Substitutions in a nanobody against an AraC family transcriptional regulator

Target, an AraC family transcriptional regulator from Mesorhizobium (possibly one domain of it): MRGFLTSGEDDDQETVQRWEPVEDLPQAACQVWRLRSDNQFELTVEGNFFIGTSERTLKIDFHRVLAISAHDDMLGLAHVRDGGSIPLIDPGTQVTYRWPILRVENSHWLRSIPGPTDDCSHFLLLSLECTVEVIAREAIAAWI
Binder, the starting nanobody: EVQLVESGGGLVQAGGSLRLSCVASGIDLSKYSMAWYRQPPGNERDWVATIKRRGTIYADSVKGRFTVSRDNAKNTLYLQMNSLEPEDTATYYCWDFLRQIWGQGTLVTVSS

A model of the two together, with the target as the first chain:
Amino acid sequence: MRGFLTSGEDDDQETVQRWEPVEDLPQAACQVWRLRSDNQFELTVEGNFFIGTSERTLKIDFHRVLAISAHDDMLGLAHVRDGGSIPLIDPGTQVTYRWPILRVENSHWLRSIPGPTDDCSHFLLLSLECTVEVIAREAIAAWI
Amino acid sequence: EVQLVESGGGLVQAGGSLRLSCVASGIDLSKYSMAWYRQPPGNERDWVATIKRRGTIYADSVKGRFTVSRDNAKNTLYLQMNSLEPEDTATYYCWDFLRQIWGQGTLVTVSS
């Protein structure tokens, strides 16, 4: 039961990096992520973007899903995860992100899941309305 | 085509009030996050407030004095400005985060 604290926390800090599951992903805000799941192992997420004057929907199919978390973005939690390093559309505002699709490195959440997780990734999806986090083994994206 | 048109600016005495309007065409404002920004003379644009579907966030300098609202029937975003101060003098813009478009602005001048 008793754990022991270590001094190695700086080596183990979570960071984020931009994930580009499609080649033409713009540096643009996503308005909202919409979630649909038919079973506990699959998650479909759709996000709307504007490319030029056209509204486009990006669909991301997550497979072999281990965990899902979704939050109202009014809590502001996503922008503090990486110490403010996520680029914003307008410097000086903290409500819009240029990189709405990210991967979390050194994920504490992923490490907390029992069992083999070597082939898993922690995905972080930001939008103007909500934040969605997914731990899954596979993710496939396409414009629809 | 999508357009944002601000109006309601003018000259007002310190302590006074104004209501600005941003009328949108070509988009449904009720579906999107919008913001007000202002550009004081000779300075860069500053963020004023953001309205999201579930709430509104204000810059510290305007909290308690400014209120953002939305009239979905008129497709219009409002900025109610009370207790105006000379430092509120600026051209005010509405902003569409998703399409990254500005209106043309409306000038507010607050005299002491």

AraC family regulators are bacterial proteins that bind DNA and control transcription. The site here combines strand residues (Gln31, Val32, Arg34, Asn48, Phe49, Phe50, Glu55, Asp72) with loop residues, among them Asp73, Met74, Asp90, Val95, Tyr97, Leu128 and Glu129. It therefore offers greasy patches edged with acids. In the starting model, binder CDR1 and CDR2 lie near target Gln31, Met74, Leu128 and Glu129, while CDR3 reaches Phe49, Phe50, Ile89 and Val95. Numbering is sequential along each chain, not an antibody scheme.

Every structure, gain, loss and tie below is a computed estimate, not a measurement. Each candidate is compared with the reference, meaning the best design so far, and replaces it only if predicted to be better.

1. The first candidate carries K31E in CDR1 and R99W in CDR3. In terms of binding, is it an improvement or a regression over the reference?
Result: A regression, as predicted. In the reference, Lys31 uses its backbone to hydrogen-bond target Gln31, and Arg99 packs against target Phe50. With both substitutions, the model places neither new residue reliably. Any residue could in principle offer the backbone bond, and Trp could stack on Phe50, so the contacts do not explain the loss. The two effects cannot be separated. The reference stays.

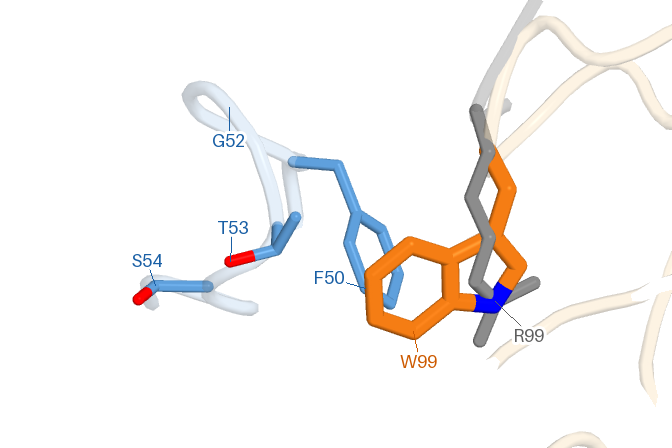
Close-up of R99W laid onto the earlier design's pose, with the old side chain gray, the new one orange, and target residues Phe50, Gly52, Thr53 and Ser54 blue. Dashes in these pictures mark polar contacts in a single prediction; the discussion ignores those that don't recur across predictions.

2. The next candidate pairs T50W in CDR2 with F97K in CDR3. Would it bind the target less well than the reference?
Result: Yes, less well, by prediction. Thr50 makes only marginal contact with target Val95, but Phe97 packs on Val95, Thr96 and Leu128. In the variant, neither Trp50 nor Lys97 settles into a dependable position. A likely factor is that a charged lysine suits the nonpolar Val95 and Leu128 poorly, though Trp50 may share the blame. The reference stays.

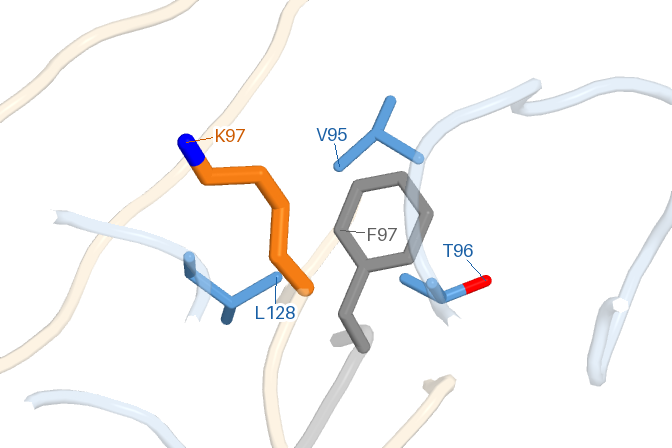
Close-up of F97K with target residues Val95, Thr96 and Leu128.

3. Imagine a version of the reference that differs only by T50S and R53K, both in CDR2. How would its affinity for the target compare?
Result: Comparable predicted affinity, roughly unchanged. Ser50 has no lasting contact, which costs little because Thr50 had almost none. Arg53 gives a backbone hydrogen bond to target Glu129; Lys53 loses that bond but packs on the same residue. Binder Ser33 also lets go of target Leu128. Lysine keeps a positive charge beside the acidic Glu129, which may be why so little changes. The reference stays.

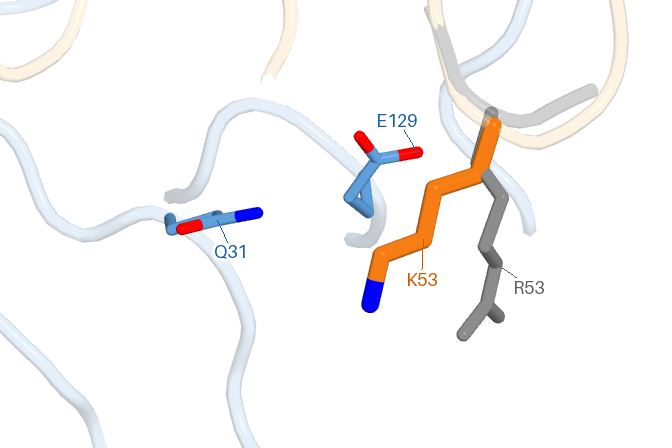
Close-up of R53K with target residues Gln31 and Glu129.

4. Choose one label for S33N (CDR1) together with T50R (CDR2): beneficial, detrimental, or neutral.
Result: Neutral, in the prediction. Arg50 gains a salt bridge with target Asp73, packing on Val95 and a hydrogen bond to the backbone of Leu128. Asn33 still packs on Leu128 but gives up Ser33's hydrogen bond to Glu129. Elsewhere, Tyr37 leaves Asp90 and Lys52 loses its own bond to the Leu128 backbone. The new charge pairing is probably offset by these losses. The reference stays.

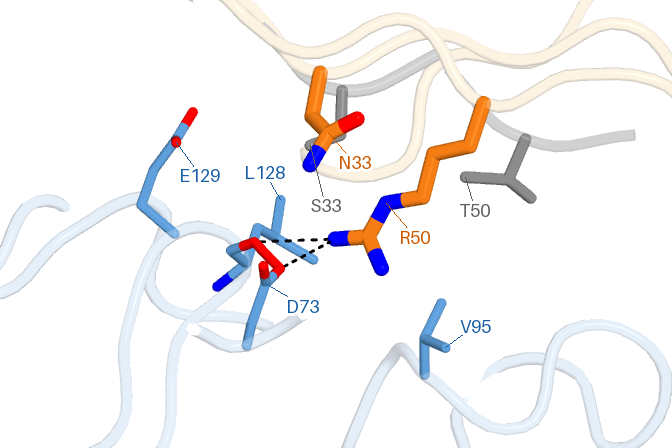
Close-up of S33N and T50R with target residues Asp73, Val95, Leu128 and Glu129.

5. I am wondering whether R99Y, a lone substitution in CDR3, makes this binder a weaker binder of the target.
Result: Yes, a weaker binder, according to the model. Arg99 packs on target Phe50, whereas Tyr99 has no placement the model trusts. Because this substitution stands alone, the loss belongs to it. One aromatic ring might be expected to suit another, so the contacts leave the result unexplained. The reference stays.

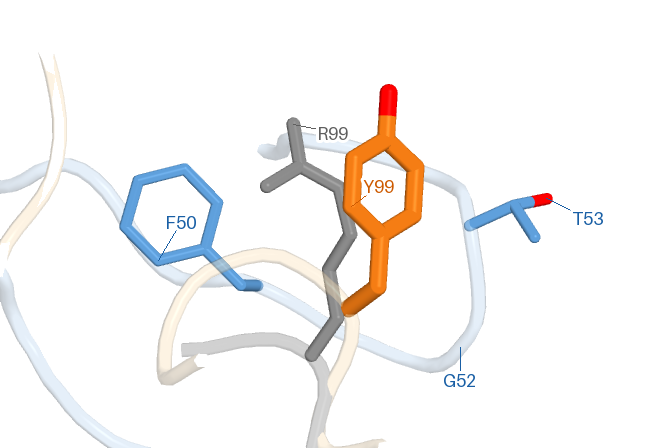
Close-up of R99Y with target residues Phe50, Gly52 and Thr53.

6. Two neighbors in CDR2 change together: K52F and R54N. Is the candidate an improvement or a regression over the reference?
Result: A regression, as computed. Lys52 packs on target Met74 and hydrogen-bonds the backbone of Leu128; Arg54 only grazes Asp72, Met74 and Glu129. Neither Phe52 nor Asn54 is positioned with confidence. A stiff, bulky ring may fit less well than the slim, flexible lysine, but the pairing leaves each share unknown. The reference stays.

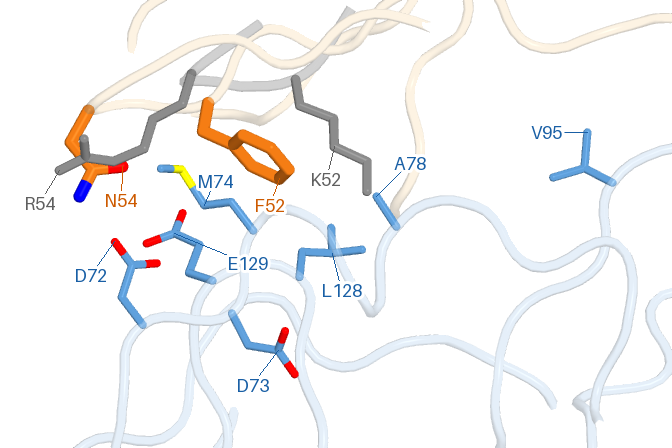
Close-up of K52F and R54N with target residues Asp72, Asp73, Met74, Ala78, Val95, Leu128 and Glu129.

7. Consider Y32Q in CDR1 with K52M in CDR2. Would this candidate bind the target less well than the reference?
Result: No, about as well, by prediction. Tyr32's packing on target Gln31 disappears, and Gln32 finds no stable partner. Met52 keeps the packing on Met74 but not the hydrogen bond to the Leu128 backbone. The whole pose shifts: Tyr37, Trp95 and Trp102 now pack on Val95, while Tyr37 leaves Asp90 and Phe97 leaves Val95 and Thr96. Methionine, flexible and nonpolar, plausibly suits Met74 well enough to limit the cost. The reference stays.

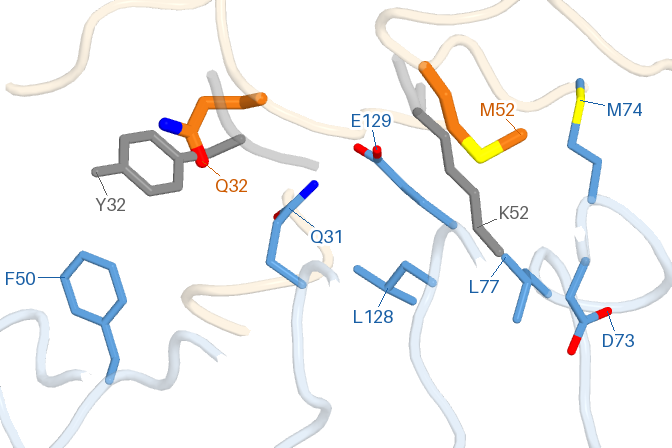
Close-up of K52M and Y32Q with target residues Gln31, Phe50, Asp73, Met74, Leu77, Leu128 and Glu129.

8. Imagine the reference with only L98M and Q100R, both in CDR3. How would its affinity for the target compare?
Result: Higher predicted affinity than the reference. Met98 keeps Leu98's packing on target Gln31, Phe49 and Phe50 and adds Leu128. Gln100 packs on Ile89; Arg100 instead packs on Thr93 and hydrogen-bonds the backbone of Gln27. The pose moves, bringing Tyr37 onto Val95 and Arg45 onto Gln94 with a hydrogen bond, while Tyr37 leaves Asp90 and Phe97 leaves Val95 and Thr96. Arginine's longer, polar reach may help, but the credit is shared. Both substitutions carry forward into the new reference.

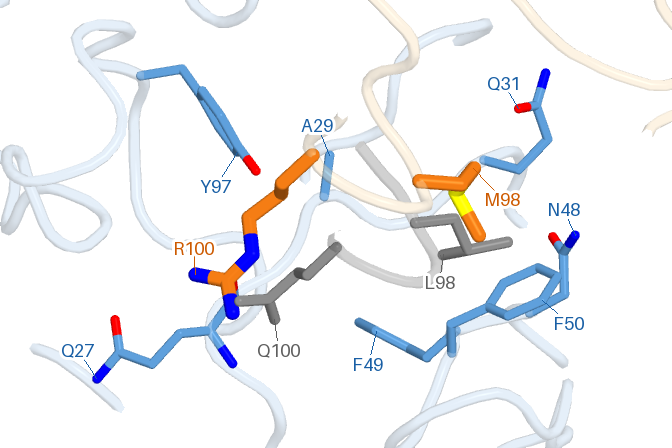
Close-up of L98M and Q100R with target residues Gln27, Ala29, Gln31, Asn48, Phe49, Phe50 and Tyr97.

9. Choose one label for F97N, a single substitution in CDR3: beneficial, detrimental, or neutral.
Result: Detrimental, in the prediction. Phe97 packs on target Leu128. Asn97 packs on target Tyr97 instead and hydrogen-bonds it through both backbone and side chain, and Lys52 gains a bond to the Met74 backbone. Against this, Ser33 loses its bond to Glu129 and Arg45 loses Gln94 entirely. The new polar contacts probably do not repay the loss of a large nonpolar ring against Leu128. The reference stays.

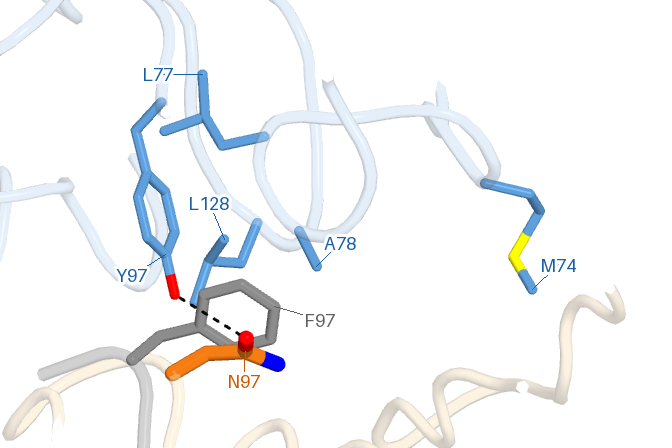
Close-up of F97N with target residues Met74, Leu77, Ala78, Tyr97 and Leu128.

10. I am wondering whether F97L plus R99M, both in CDR3, makes this binder a weaker binder of the target.
Result: Yes, a far weaker binder, by prediction. Phe97's packing on target Leu128 and Arg99's packing on Phe50 both give way to residues the model cannot place with assurance. Leucine is nonpolar but smaller than phenylalanine and has no ring, which may matter at position 97. How much Met99 contributes is unknown. The reference stays.

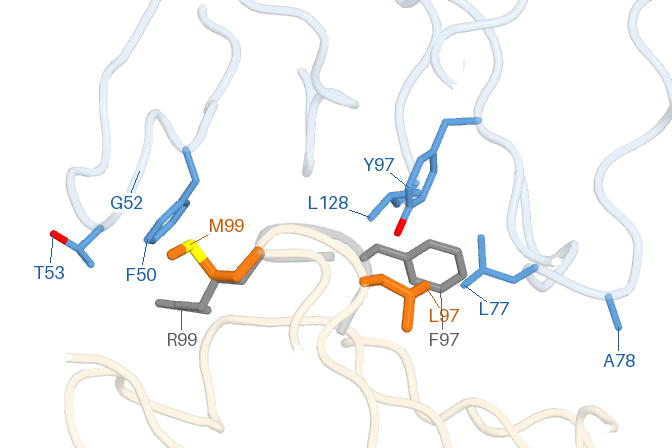
Close-up of F97L and R99M with target residues Phe50, Gly52, Thr53, Leu77, Ala78, Tyr97 and Leu128.

11. Now T50E in CDR2 joins R100K in CDR3. Is this candidate an improvement or a regression over the reference?
Result: Neither; it is predicted to perform on par. Thr50 packs on target Met74, while Glu50 hardly meets His79. Lys100 keeps Arg100's hydrogen bond to the Gln27 backbone but loses the packing on Thr93. Arg54 gains a salt bridge with Asp72, Phe97 regains Val95, and Arg53 moves away from the like-charged target Arg34; Lys52, however, loses its contacts with Glu129. Gains and losses seem to balance. The reference stays.

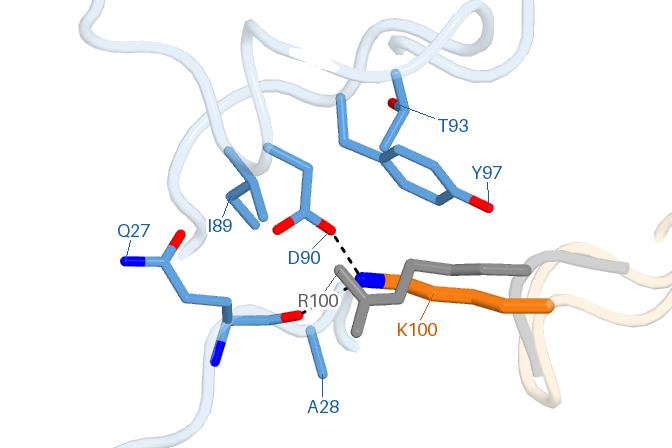
Close-up of R100K with target residues Gln27, Ala28, Ile89, Asp90, Thr93 and Tyr97.

12. Take R53L alone, in CDR2. Would this variant bind the target less well than the reference?
Result: No, it would bind better, by prediction. Arg53 packs on target Glu129 and bonds it through its backbone, but also sits near Arg34, another positive charge. Leu53 keeps both Glu129 contacts and adds packing on Gln31, while Arg54 gains a backbone bond to Glu129. Relief from the repulsion between like charges is a reasonable explanation. R53L joins the reference.

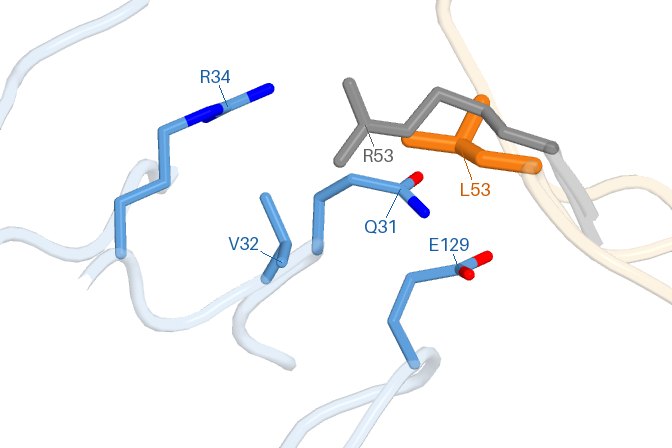
Close-up of R53L with target residues Gln31, Val32, Arg34 and Glu129.

13. Imagine the reference with only S33T in CDR1 and R99H in CDR3. How would its affinity for the target compare?
Result: Higher predicted affinity than the reference. Thr33 keeps all of Ser33's contacts, namely hydrogen bonds to target Gln31 and Glu129 and packing on Leu128, and also packs on Gln31. His99 retains the packing on Phe50. Lys52 gains Met74 and Phe97 gains Val95, although Arg45, Leu53 and Arg54 each lose a contact. Threonine's extra methyl group, with the hydroxyl retained, may help; His99's share is not isolated. Both substitutions carry forward.

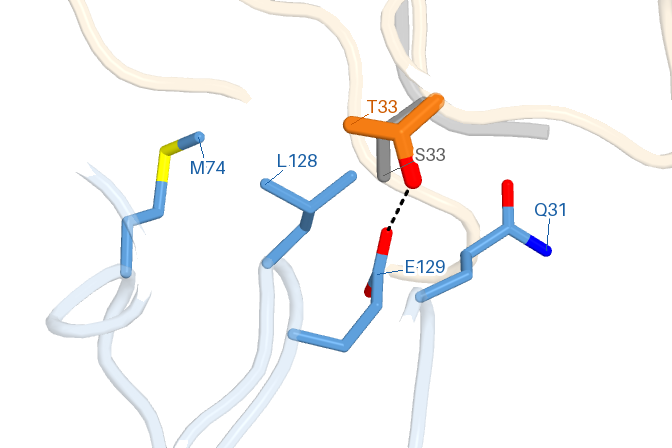
Close-up of S33T with target residues Gln31, Met74, Leu128 and Glu129.

14. Choose one label for Y32H (CDR1) with R100K (CDR3): beneficial, detrimental, or neutral.
Result: Detrimental, and by a large predicted margin. In this reference, Tyr32 hydrogen-bonds target Glu55, and Arg100 forms a salt bridge with Asp90, bonds the Val95 backbone and packs on Tyr97. His32 merely brushes Gln31, and Lys100 retains only a bond to the Gln27 backbone. Losing polar partners for two acids is a plausible cause, with the split between positions unknown. The reference stays.

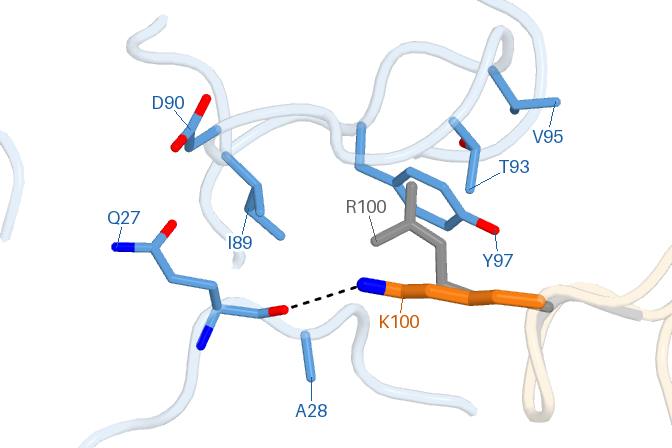
Close-up of R100K with target residues Gln27, Ala28, Ile89, Asp90, Thr93, Val95 and Tyr97.

15. I am wondering whether Y32R in CDR1 with L53F in CDR2 makes this binder a weaker binder of the target.
Result: Yes, a far weaker binder, by prediction. Arg32 packs on target Phe50 rather than bonding Glu55. Phe53 keeps the backbone bond to Glu129 but loses Leu53's packing on Val32 and Glu129. Lys52 and Arg100 each gain a backbone-directed bond, yet Thr33 loses its backbone bond to Gln31, Thr50 leaves Met74, and Lys52 loses its salt bridge with Asp72. That lost charge pairing probably contributes. The reference stays.

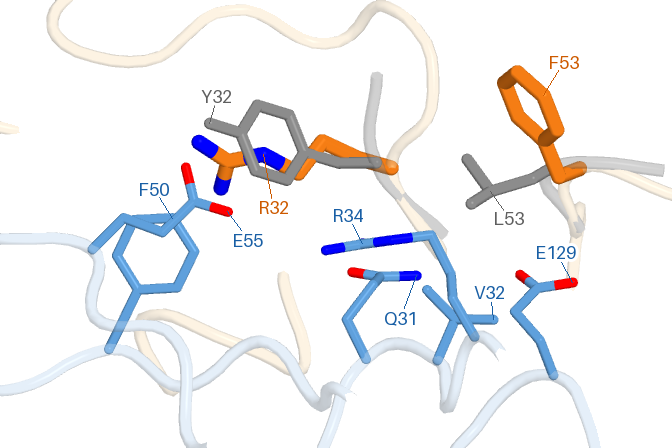
Close-up of L53F and Y32R with target residues Gln31, Val32, Arg34, Phe50, Glu55 and Glu129.

The best design overall is therefore the reference from candidate 13, with S33T, R53L, L98M, R99H and Q100R. It is predicted to be far better than the start, with a confidently modelled interface.
Final binder: EVQLVESGGGLVQAGGSLRLSCVASGIDLSKYTMAWYRQPPGNERDWVATIKLRGTIYADSVKGRFTVSRDNAKNTLYLQMNSLEPEDTATYYCWDFMHRIWGQGTLVTVSS

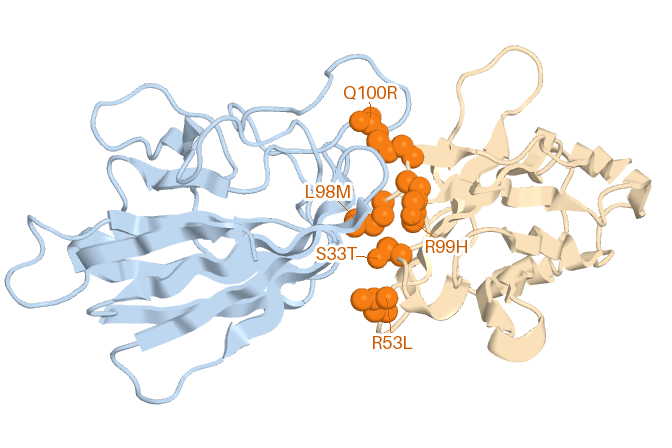
The whole final complex, with the target pale blue, the binder pale orange, and the side chains that differ from the start shown as orange spheres.

What does this target want from a binder? The predictions favor a nonpolar core ringed by well-placed polar groups. At position 97, keep phenylalanine, which meets target Leu77, Val95, Tyr97 and Leu128: Asn alone is worse, and Lys and Leu fail in pairs. At 98, a flexible nonpolar side chain such as methionine suits Phe49 and Phe50. At 53, leucine is favored over a positive charge near Arg34, while phenylalanine fares badly alongside Y32R.

Around that core, arginine at 100 can pair with Asp90; lysine is tolerated once, then appears in a much worse pair. Tyrosine at 32 matters most once it reaches Glu55. Lysine at 52 serves Asp72 and Met74; methionine is tolerated there, but phenylalanine appears in a losing pair. A small hydroxyl residue suits 33, next to Gln31 and Glu129. At 99, histidine is the only replacement that accompanies a gain, while tyrosine alone is harmful. Position 50 is forgiving of Ser, Arg and Glu, each tested in a pair, though Trp appears in a losing one. Above all, the predictions advise against trading the ring at 97 for a polar or smaller side chain, and against giving up the partners of the target's acids.